The target was a bacterial cytochrome c domain-containing protein.

Target sequence: MFSAKSWRVQALGSTVAMLAAMFPQAQAADPKAGQVKAGMCATCHGALGFSTIPNAPHLAGQPAIYIEEQLKQYRSGKRANEVMAVMAKPLTDKEIENLAAWYASIPIEVGQPR

Starting minibinder sequence: SNQPVSAVEEEMIELLEAMLDLMETKGVTSPQFIDTMKRMIRDLERKLPNNPEVRRYLEELLEIVESR

Computed backbone of the complex, before any changes:
Amino acid sequence: MFSAKSWRVQALGSTVAMLAAMFPQAQAADPKAGQVKAGMCATCHGALGFSTIPNAPHLAGQPAIYIEEQLKQYRSGKRANEVMAVMAKPLTDKEIENLAAWYASIPIEVGQPR
Amino acid sequence: SNQPVSAVEEEMIELLEAMLDLMETKGVTSPQFIDTMKRMIRDLERKLPNNPEVRRYLEELLEIVESR
């Protein structure tokens, strides 16, 4: 009598372990890769997302979902800006996710008003 | 012997070339666009002081941008 079910259970166990090792990193945001990629953004938005120019907003601490949506809209042309359209055009979805995770991870502190 | 150019710096140069192409072929010349090109060029010059080929190229780009 074949034990066809026992070899399938072994293969399933091995497959689950290998898949878990192979894919968790590929699906998760990587803020360290985002920090490296943010080097192309720093000229206008600052190395830590604190802008020194009037037409570039601060990015530090902005919600990751907001940053993702804005970069995708600049890339598609849905949000218009001559500079950001060029900057966003070559970005992949993964790079956008990583950039958003990086900037959102930067702690900010709100000073007391007046 | 030239200072190596990082992947981010190469991407910044490619972005500058795309901006230059838009400026020359489609007439994109807003002050914000021009200021961004100048800032990117100067940042690259600061990051790559020991790469004379890239610095020479960046100075040529800056001359083109400043003539506008």

All structures and binding outcomes described here were predicted by a model, and none was measured.

## Variant 1: Val8Met and Phe33Lys

The starting design served as the first template and received Val8Met and Phe33Lys. Binder Val8, in helix 1, had rested against target Val36, Gly39 and Met40, and Phe33, in helix 2, against target Glu82. The variant ranked far worse than the template and was discarded. It could not be placed reliably on the target, so its contacts were unknown. Methionine may have been too long for the valine site, or lysine may have disrupted nonpolar packing around position 33.

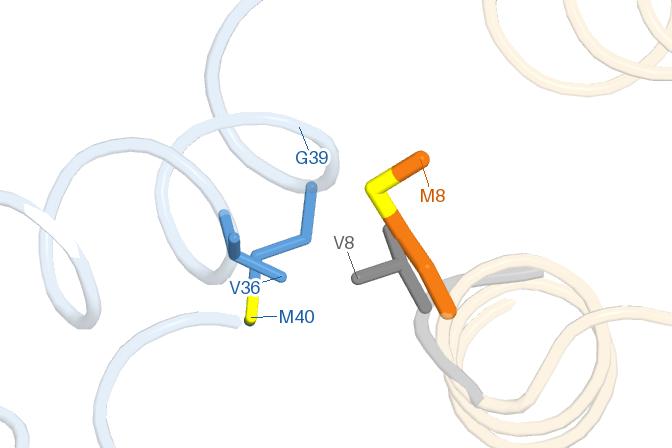
Val8Met is shown near target Val36, Gly39 and Met40, with the variant laid onto the template's pose, the old side chain gray, the new one orange and target residues blue. Throughout, dashed lines are the polar contacts of just the one model drawn; a bond that most other predictions lack is treated as absent in the text.

## Variant 2: Met12Asp and Asp43Tyr

Met12Asp replaced a helix 1 residue that lay against target Met40, while Asp43Tyr replaced a helix 2 residue hydrogen-bonded to target Thr43. Together they were predicted to impair binding severely, and neither was kept. No dependable binding arrangement emerged. Plausible causes included a charge introduced at a hydrophobic contact and a bulky ring in place of a compact hydrogen-bond acceptor.

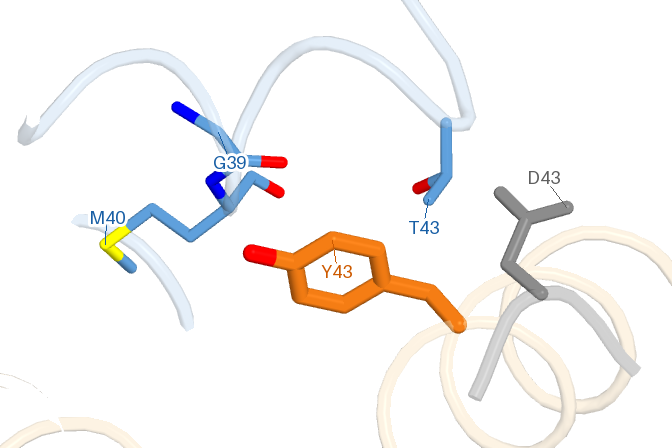
Asp43Tyr is shown beside target Gly39, Met40 and Thr43.

## Variant 3: Leu15Ala and Arg39Tyr

Leu15Ala shortened a helix 1 side chain that touched target Val86, Met87 and Pro90. Arg39Tyr altered a helix 2 contact with Ile53, in a target loop. The variant scored about level with the template, which was retained. Ala15 reached only target Met87, whereas Tyr39 met target Thr43 and Ile53 and hydrogen-bonded to Thr52. Among other shifts, binder Met19 exchanged target Met87 for Val83. Both changes may have been neutral, or their effects may have cancelled.

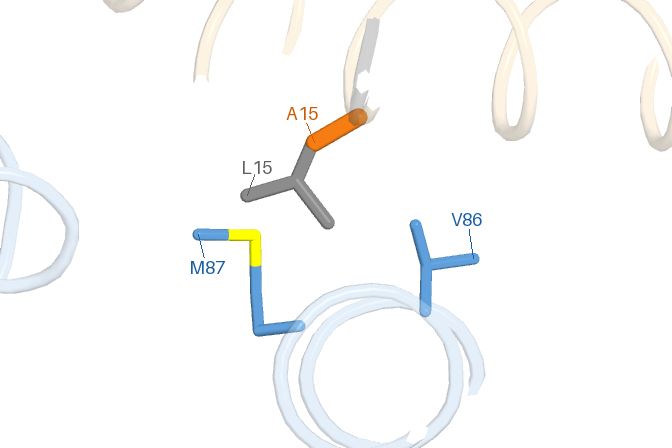
Leu15Ala is shown with target Val86 and Met87, with the template laid onto the variant's pose.

## Variant 4: Phe33Leu and Arg68Gln

Phe33Leu removed the aromatic ring next to target Glu82, and Arg68Gln changed the binder's last residue, which had no lasting target contact. This pair came out ahead in the prediction, and the variant became the template. Leu33 only grazed target Val83, and Gln68 stayed free of the target, so the contacts did not readily explain the gain. A smaller nonpolar residue may have fitted position 33 better, although the terminal change could also have contributed.

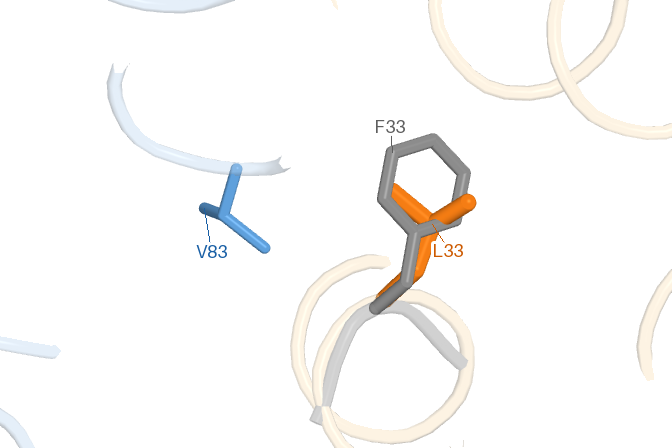
Phe33Leu is shown near target Val83, with the earlier binder laid onto the variant's pose.

## Variant 5: Glu10Asp and Thr36Ile

Glu10Asp affected a helix 1 position outside the interface, and Thr36Ile a helix 2 residue touching target Val83. The result scored far below the template and was dropped. Asp10 did not engage the target. Ile36 kept target Val83 and added Cys44 and Ile53, but binder Gln32 lost its own contact with Val83. The larger isoleucine may have wedged this part of helix 2 away from the target, at a cost its extra contacts did not repay.

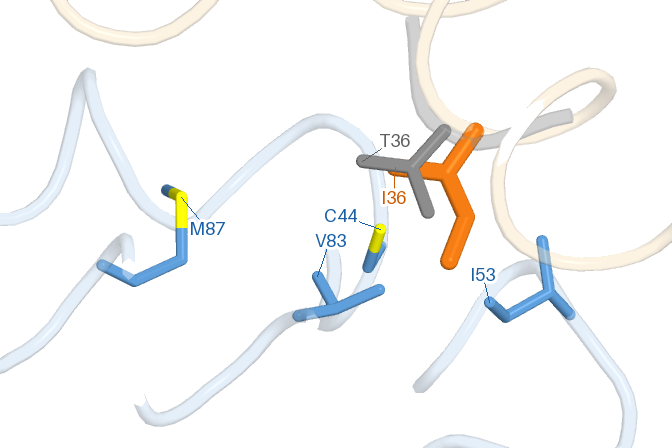
Thr36Ile is shown among target Cys44, Ile53, Val83 and Met87.

## Variant 6: Leu15Ala and Glu45Lys

Leu15Ala was now paired with Glu45Lys. In the template, Leu15 touched target Met40, Val86, Met87 and Pro90, while Glu45, in helix 2, had no persistent target partner. The combination was predicted to improve binding, and both changes entered the template. Ala15 retained only target Met87, Lys45 remained outside the interface, and binder Val8 gained contact with target Met40. A small residue at position 15 may have let helix 1 settle more closely, but the charge reversal at position 45 could not be excluded as the cause.

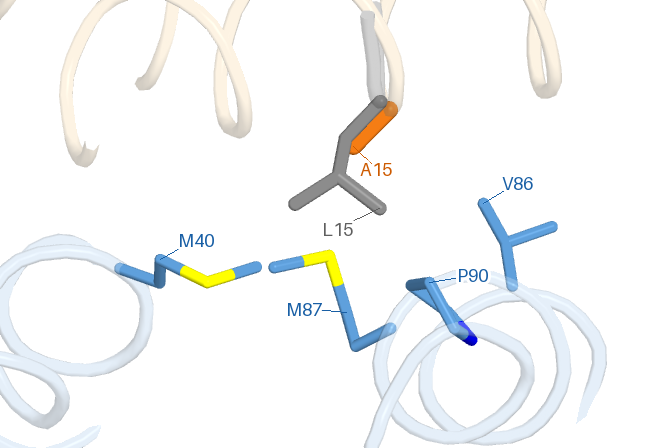
Leu15Ala is shown with target Met40, Val86, Met87 and Pro90.

## Variant 7: Ala7Glu and Glu63Ala

Ala7Glu added a negative charge to helix 1, and Glu63Ala removed one from helix 3. Neither original residue consistently touched the target. The changes were predicted to be harmless but brought no clear gain, leaving the template as it was. The new side chains also lay outside the interface, which probably explained their lack of effect.

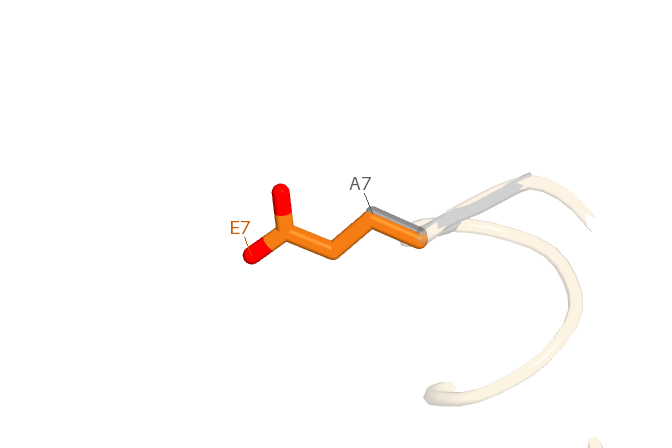
Ala7Glu is shown with the template laid onto the variant's pose and no target residue close enough to draw.

## Variant 8: Glu10Arg and Arg42Asp

Glu10Arg in helix 1 and Arg42Asp in helix 2 reversed the charges of residues that had no regular partner on the target. The variant ranked alongside the template and was not adopted. Neither Arg10 nor Asp42 formed a lasting target contact. The tolerance of arginine at position 10 suggested that Thr36Ile, more than the milder Glu10Asp, had been the liability in variant 5.

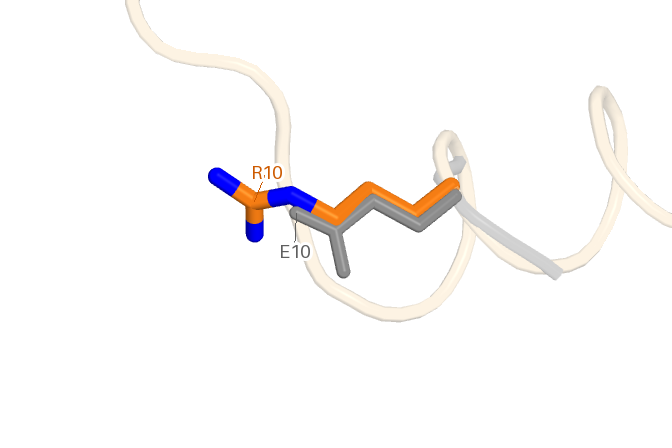
Glu10Arg is shown, with no target residue near enough to appear.

## Variant 9: Glu10Arg and Pro49Lys

Glu10Arg was next combined with Pro49Lys, in a binder loop. Both original residues lay off the binding surface. Predicted binding was essentially unchanged, and the template stood. Arg10 and Lys49 found no stable partner on the target, and the loop apparently did not depend on the rigidity of proline.

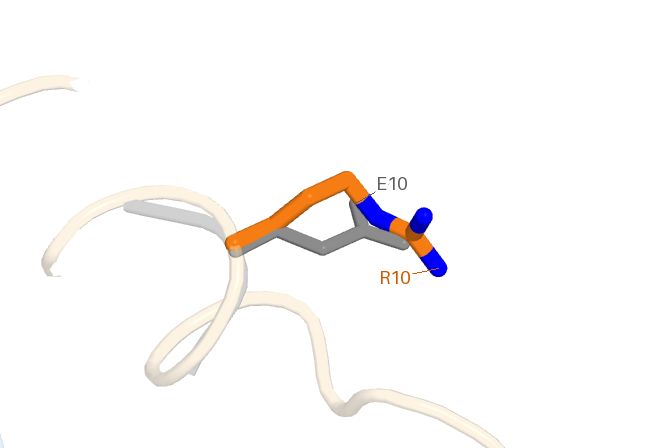
Glu10Arg is shown in this variant, with no target residue within drawing range.

## Variant 10: Gln32His and Arg39Phe

Gln32His and Arg39Phe placed rings at helix 2 positions that had touched target Val83 and Ile53, respectively. The variant came out behind in the prediction and was set aside. Both contacts persisted, with His32 also reaching target Asn55 and Phe39 target Thr43. Binder Met19 gained target Val83, but binder Met40 lost target Thr43 and Met87. The rings may thus have made new contacts at the expense of more valuable packing by that methionine.

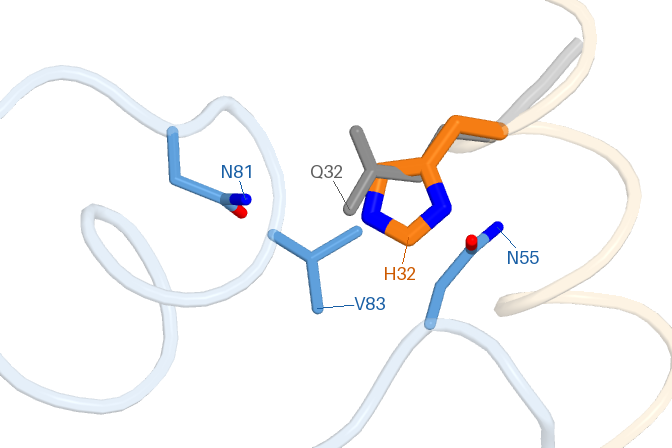
Gln32His is shown with target Asn55, Asn81 and Val83, with the template laid onto the variant's pose.

## Variant 11: Ala18Leu and Leu33His

Ala18Leu enlarged a helix 1 residue that just reached target Val86, and Leu33His replaced one that brushed target Glu82 and Val83. The pair was predicted to be very harmful and was not retained. Leu18 sat more fully against target Val86, and His33 kept the same faint contacts as leucine. However, binder Met19 lost target Met87, and binder Met40 lost target Thr43. Bulk at position 18 may have held the surfaces apart, or position 33 may have needed a nonpolar residue.

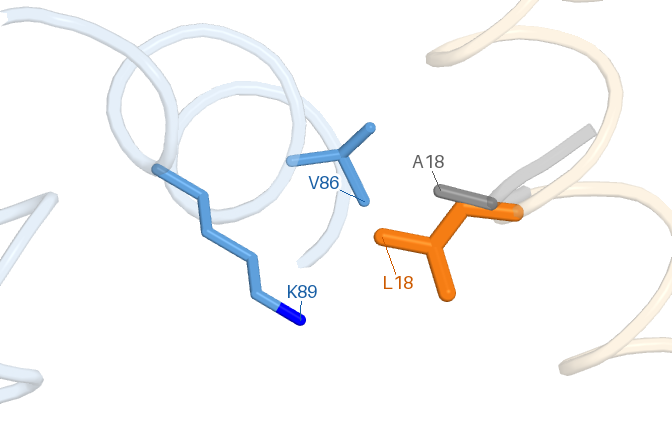
Ala18Leu is shown beside target Val86 and Lys89.

## Variant 12: Ala15Ile and Asn50Ile

Ala15Ile enlarged the residue facing target Met87, while Asn50Ile changed a loop residue outside the interface. This variant ranked far worse, so the template was kept. Ile15 still touched target Met87 and Ile50 remained unengaged, but the binder shifted on the target and its Met40 lost target Met87. The branched isoleucine may have crowded position 15 more than leucine or alanine had, although an effect on the loop was also possible.

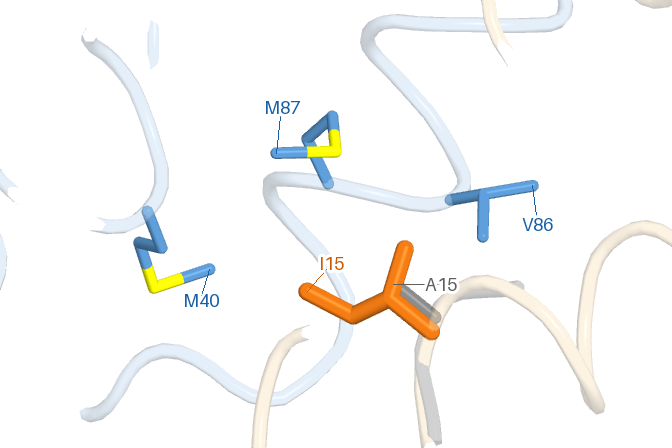
Ala15Ile is shown with target Met40, Val86 and Met87.

## Variant 13: Val8Gln and Glu11Tyr

Val8Gln and Glu11Tyr altered adjacent turns of helix 1. Val8 had contacted target Val36, Gly39 and Met40. Glu11 had formed a salt bridge with target Lys37, touched target Met40 and lain near the similarly charged target Glu95. The variant scored far below the template and was rejected. Gln8 hydrogen-bonded to the backbone of target Gln35 and kept Val36 and Gly39, while Tyr11 leaned on target Val36 and Lys37. The salt bridge was gone, and binder positions 8, 11 and 12 all lost target Met40. These losses probably outweighed the new hydrogen bond.

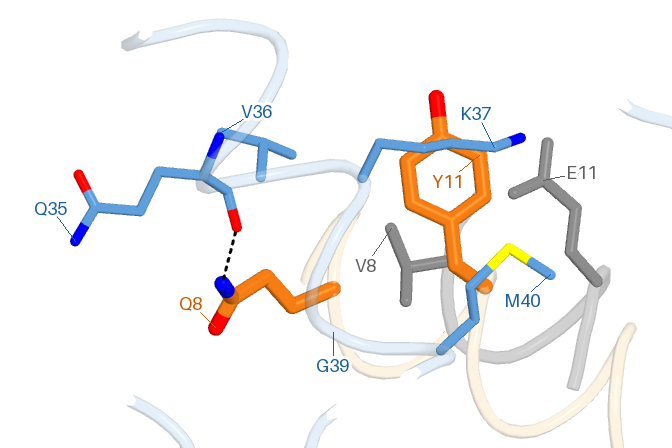
Val8Gln and Glu11Tyr are shown with target Gln35, Val36, Lys37, Gly39 and Met40.

## Variant 14: Ala7Lys and Met40Phe

Ala7Lys changed a position outside the interface, and Met40Phe replaced the binder's helix 2 methionine, which lay against target Thr43 and Met87. The variant came out about even in the prediction and did not replace the template. Lys7 stayed clear of the target, and Phe40 preserved the methionine's contacts. This site appeared to accept a large hydrophobic side chain of either shape.

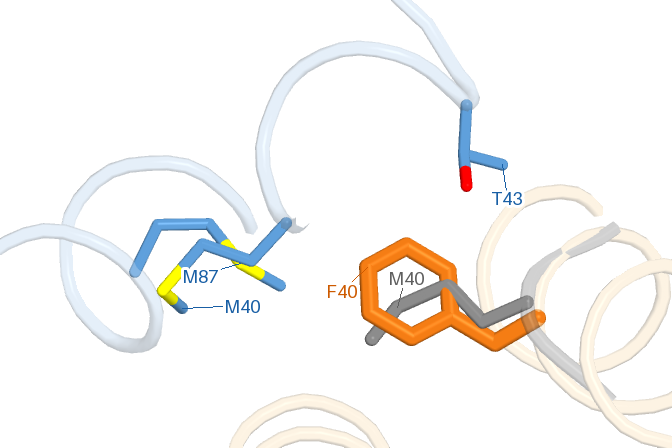
Binder Met40Phe is shown with target Met40, Thr43 and Met87.

## Variant 15: Ser30Thr and Lys47Gln

Ser30Thr added a methyl group to a loop residue hydrogen-bonded to target Glu82. Lys47Gln neutralized a helix 2 residue with no sustained target contact. The changes were predicted to impair binding and were not carried forward. Thr30 kept the hydrogen bond and also pressed against target Glu82, while Gln47 remained off the interface. The contacts offered no clear explanation, though the branched threonine may have suited the loop less well.

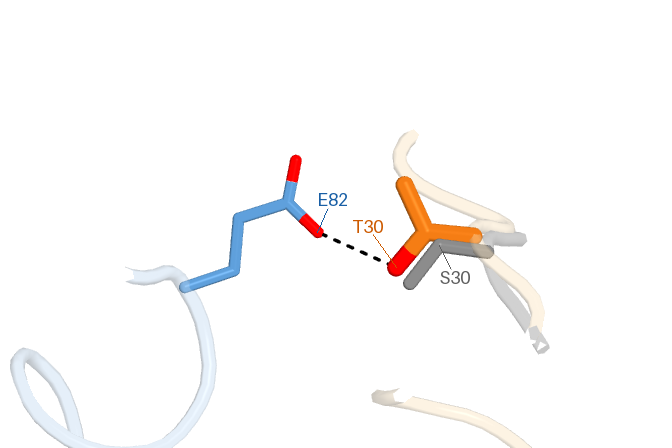
Ser30Thr is shown next to target Glu82.

## Variant 16: Glu11Lys and Leu33Lys

Glu11Lys reversed the charge of the residue paired with target Lys37, and Leu33Lys replaced the leucine that lightly touched target Glu82 and Val83. The variant fell far behind the template in the prediction and was discarded. Its placement was too uncertain for contacts to be assigned. Lys11 would be expected to repel target Lys37, but lysine at position 33 had also accompanied an unreliable placement in variant 1, so either change could have been responsible.

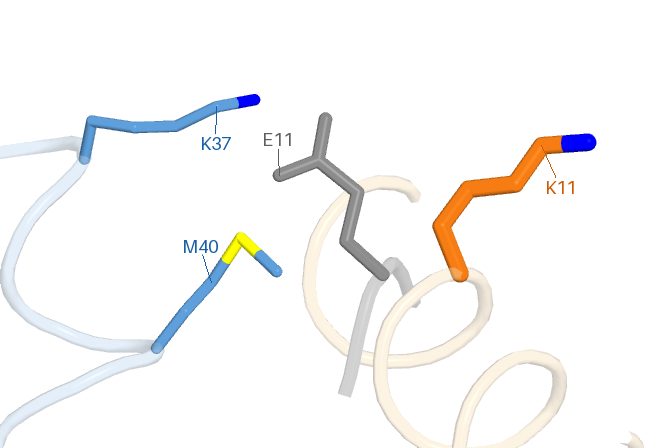
Glu11Lys is shown near target Lys37 and Met40, with the variant laid onto the template's pose.

## Variant 17: Met12Ile and Leu22Ala

In helix 1, Met12Ile replaced a partner of target Met40, and Leu22Ala shortened a residue that skimmed target Glu82 and Val86. A large impairment of binding was predicted, and neither change was kept. Ile12 met target Gly39 instead, and Ala22 only grazed target Val86. Binder Glu11 gained target Val36 and Lys37, and Ala15 gained target Met40, but binder Val8 lost all its target contacts. The long, flexible Met12 may have been needed to seat helix 1, although Leu22 could also have supported the binder's fold.

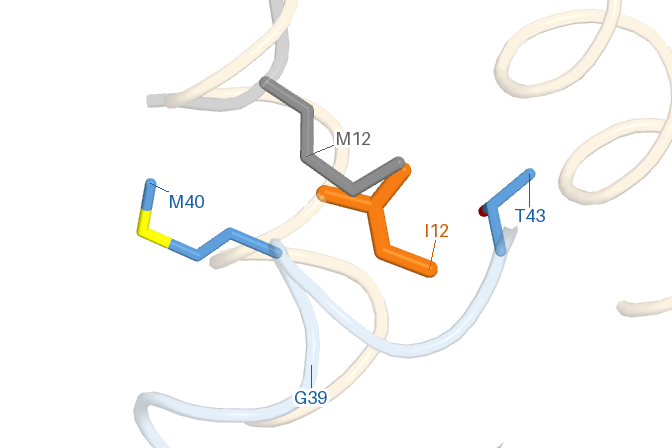
Met12Ile is shown with target Gly39, Met40 and Thr43.

## Variant 18: Glu11Phe and Val28Leu

Glu11Phe put an aromatic ring in place of the salt-bridge partner of target Lys37, and Val28Leu lengthened a loop residue resting on target Glu82. The pair ranked far worse than the template and was dropped. Leu28 kept its contact, while Phe11 lay against target Met40, Met87 and Pro90. Binder Val8 lost target Val36, and binder Met19 and Met40 both lost target Met87. Taken with variants 13 and 16, this pointed to a need for the salt bridge, although Glu11 was never changed alone.

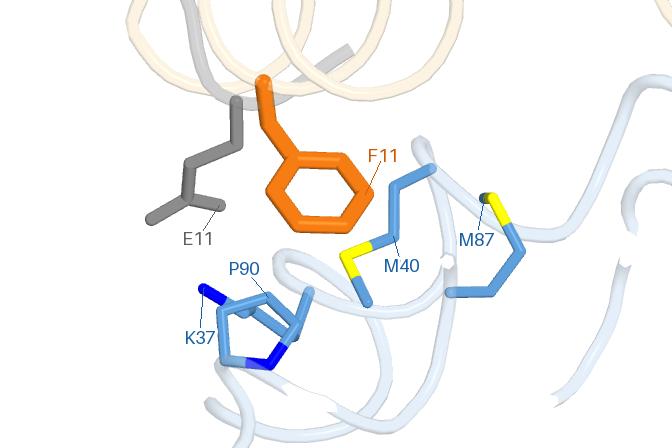
Glu11Phe is shown with target Lys37, Met40, Met87 and Pro90.

## Variant 19: Ala7Lys and Pro49Lys

Ala7Lys and Pro49Lys added positive charges to helix 1 and a loop, at positions that had not engaged the target. The variant scored about the same as the template, which was retained. Neither lysine made a lasting target contact, a likely reason why these positions tolerated change here as they had before.

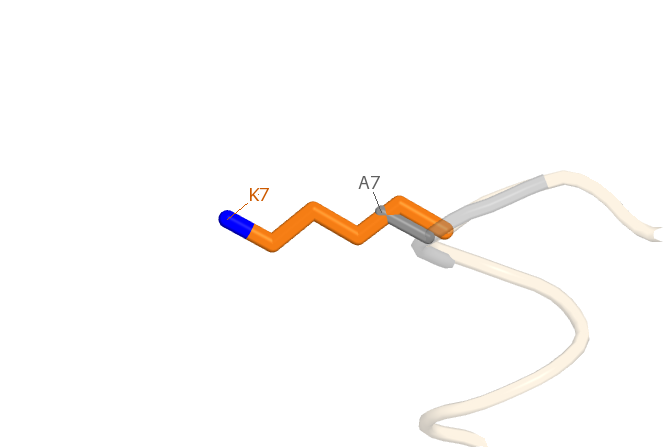
Ala7Lys is shown, with no target residue close enough to be included.

## Final design and predicted preferences

The best design was variant 6, which ranked better than the starting design and carried Leu15Ala, Phe33Leu, Glu45Lys and Arg68Gln.

Final sequence: SNQPVSAVEEEMIEALEAMLDLMETKGVTSPQLIDTMKRMIRDLKRKLPNNPEVRRYLEELLEIVESQ

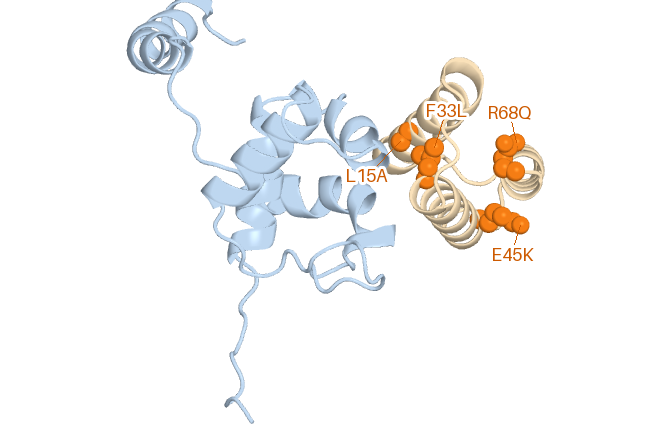
The final complex is shown with the target in pale blue, the binder in pale orange and the side chains that differ from the start as orange spheres.

Because changes came in pairs, preferences at single positions remained inferences. On binder helix 1, the predictions favored a hydrophobic face: compact Val8 against target Val36, Gly39 and Met40, flexible Met12 against target Met40, small Ala15 against target Met87, and Met19 against target Val86 and Met87. Beside this face they favored an acidic residue, Glu11, paired with target Lys37.

In the following loop, binder Val28 and the hydroxyl of Ser30 engaged target Glu82. On helix 2, the favored arrangement placed Gln32 and Thr36 on target Val83, Arg39 on target Ile53, and Asp43 in a hydrogen bond with target Thr43. It also included nonpolar leucine at binder position 33 and methionine or phenylalanine at binder position 40, covering target Thr43 and Met87. Outside the interface, binder positions 7, 42, 49 and 63 tolerated the changes tried.

The predictions disfavored variants that replaced binder Val8, Glu11, Met12, Ser30 or Asp43, put lysine or histidine at position 33, or introduced isoleucine at 15 or 36 or leucine at 18. Larger side chains often gained contacts while neighboring ones were lost, so the predictions favored preserving the existing fit around target Met40, Val83 and Met87 over adding bulk.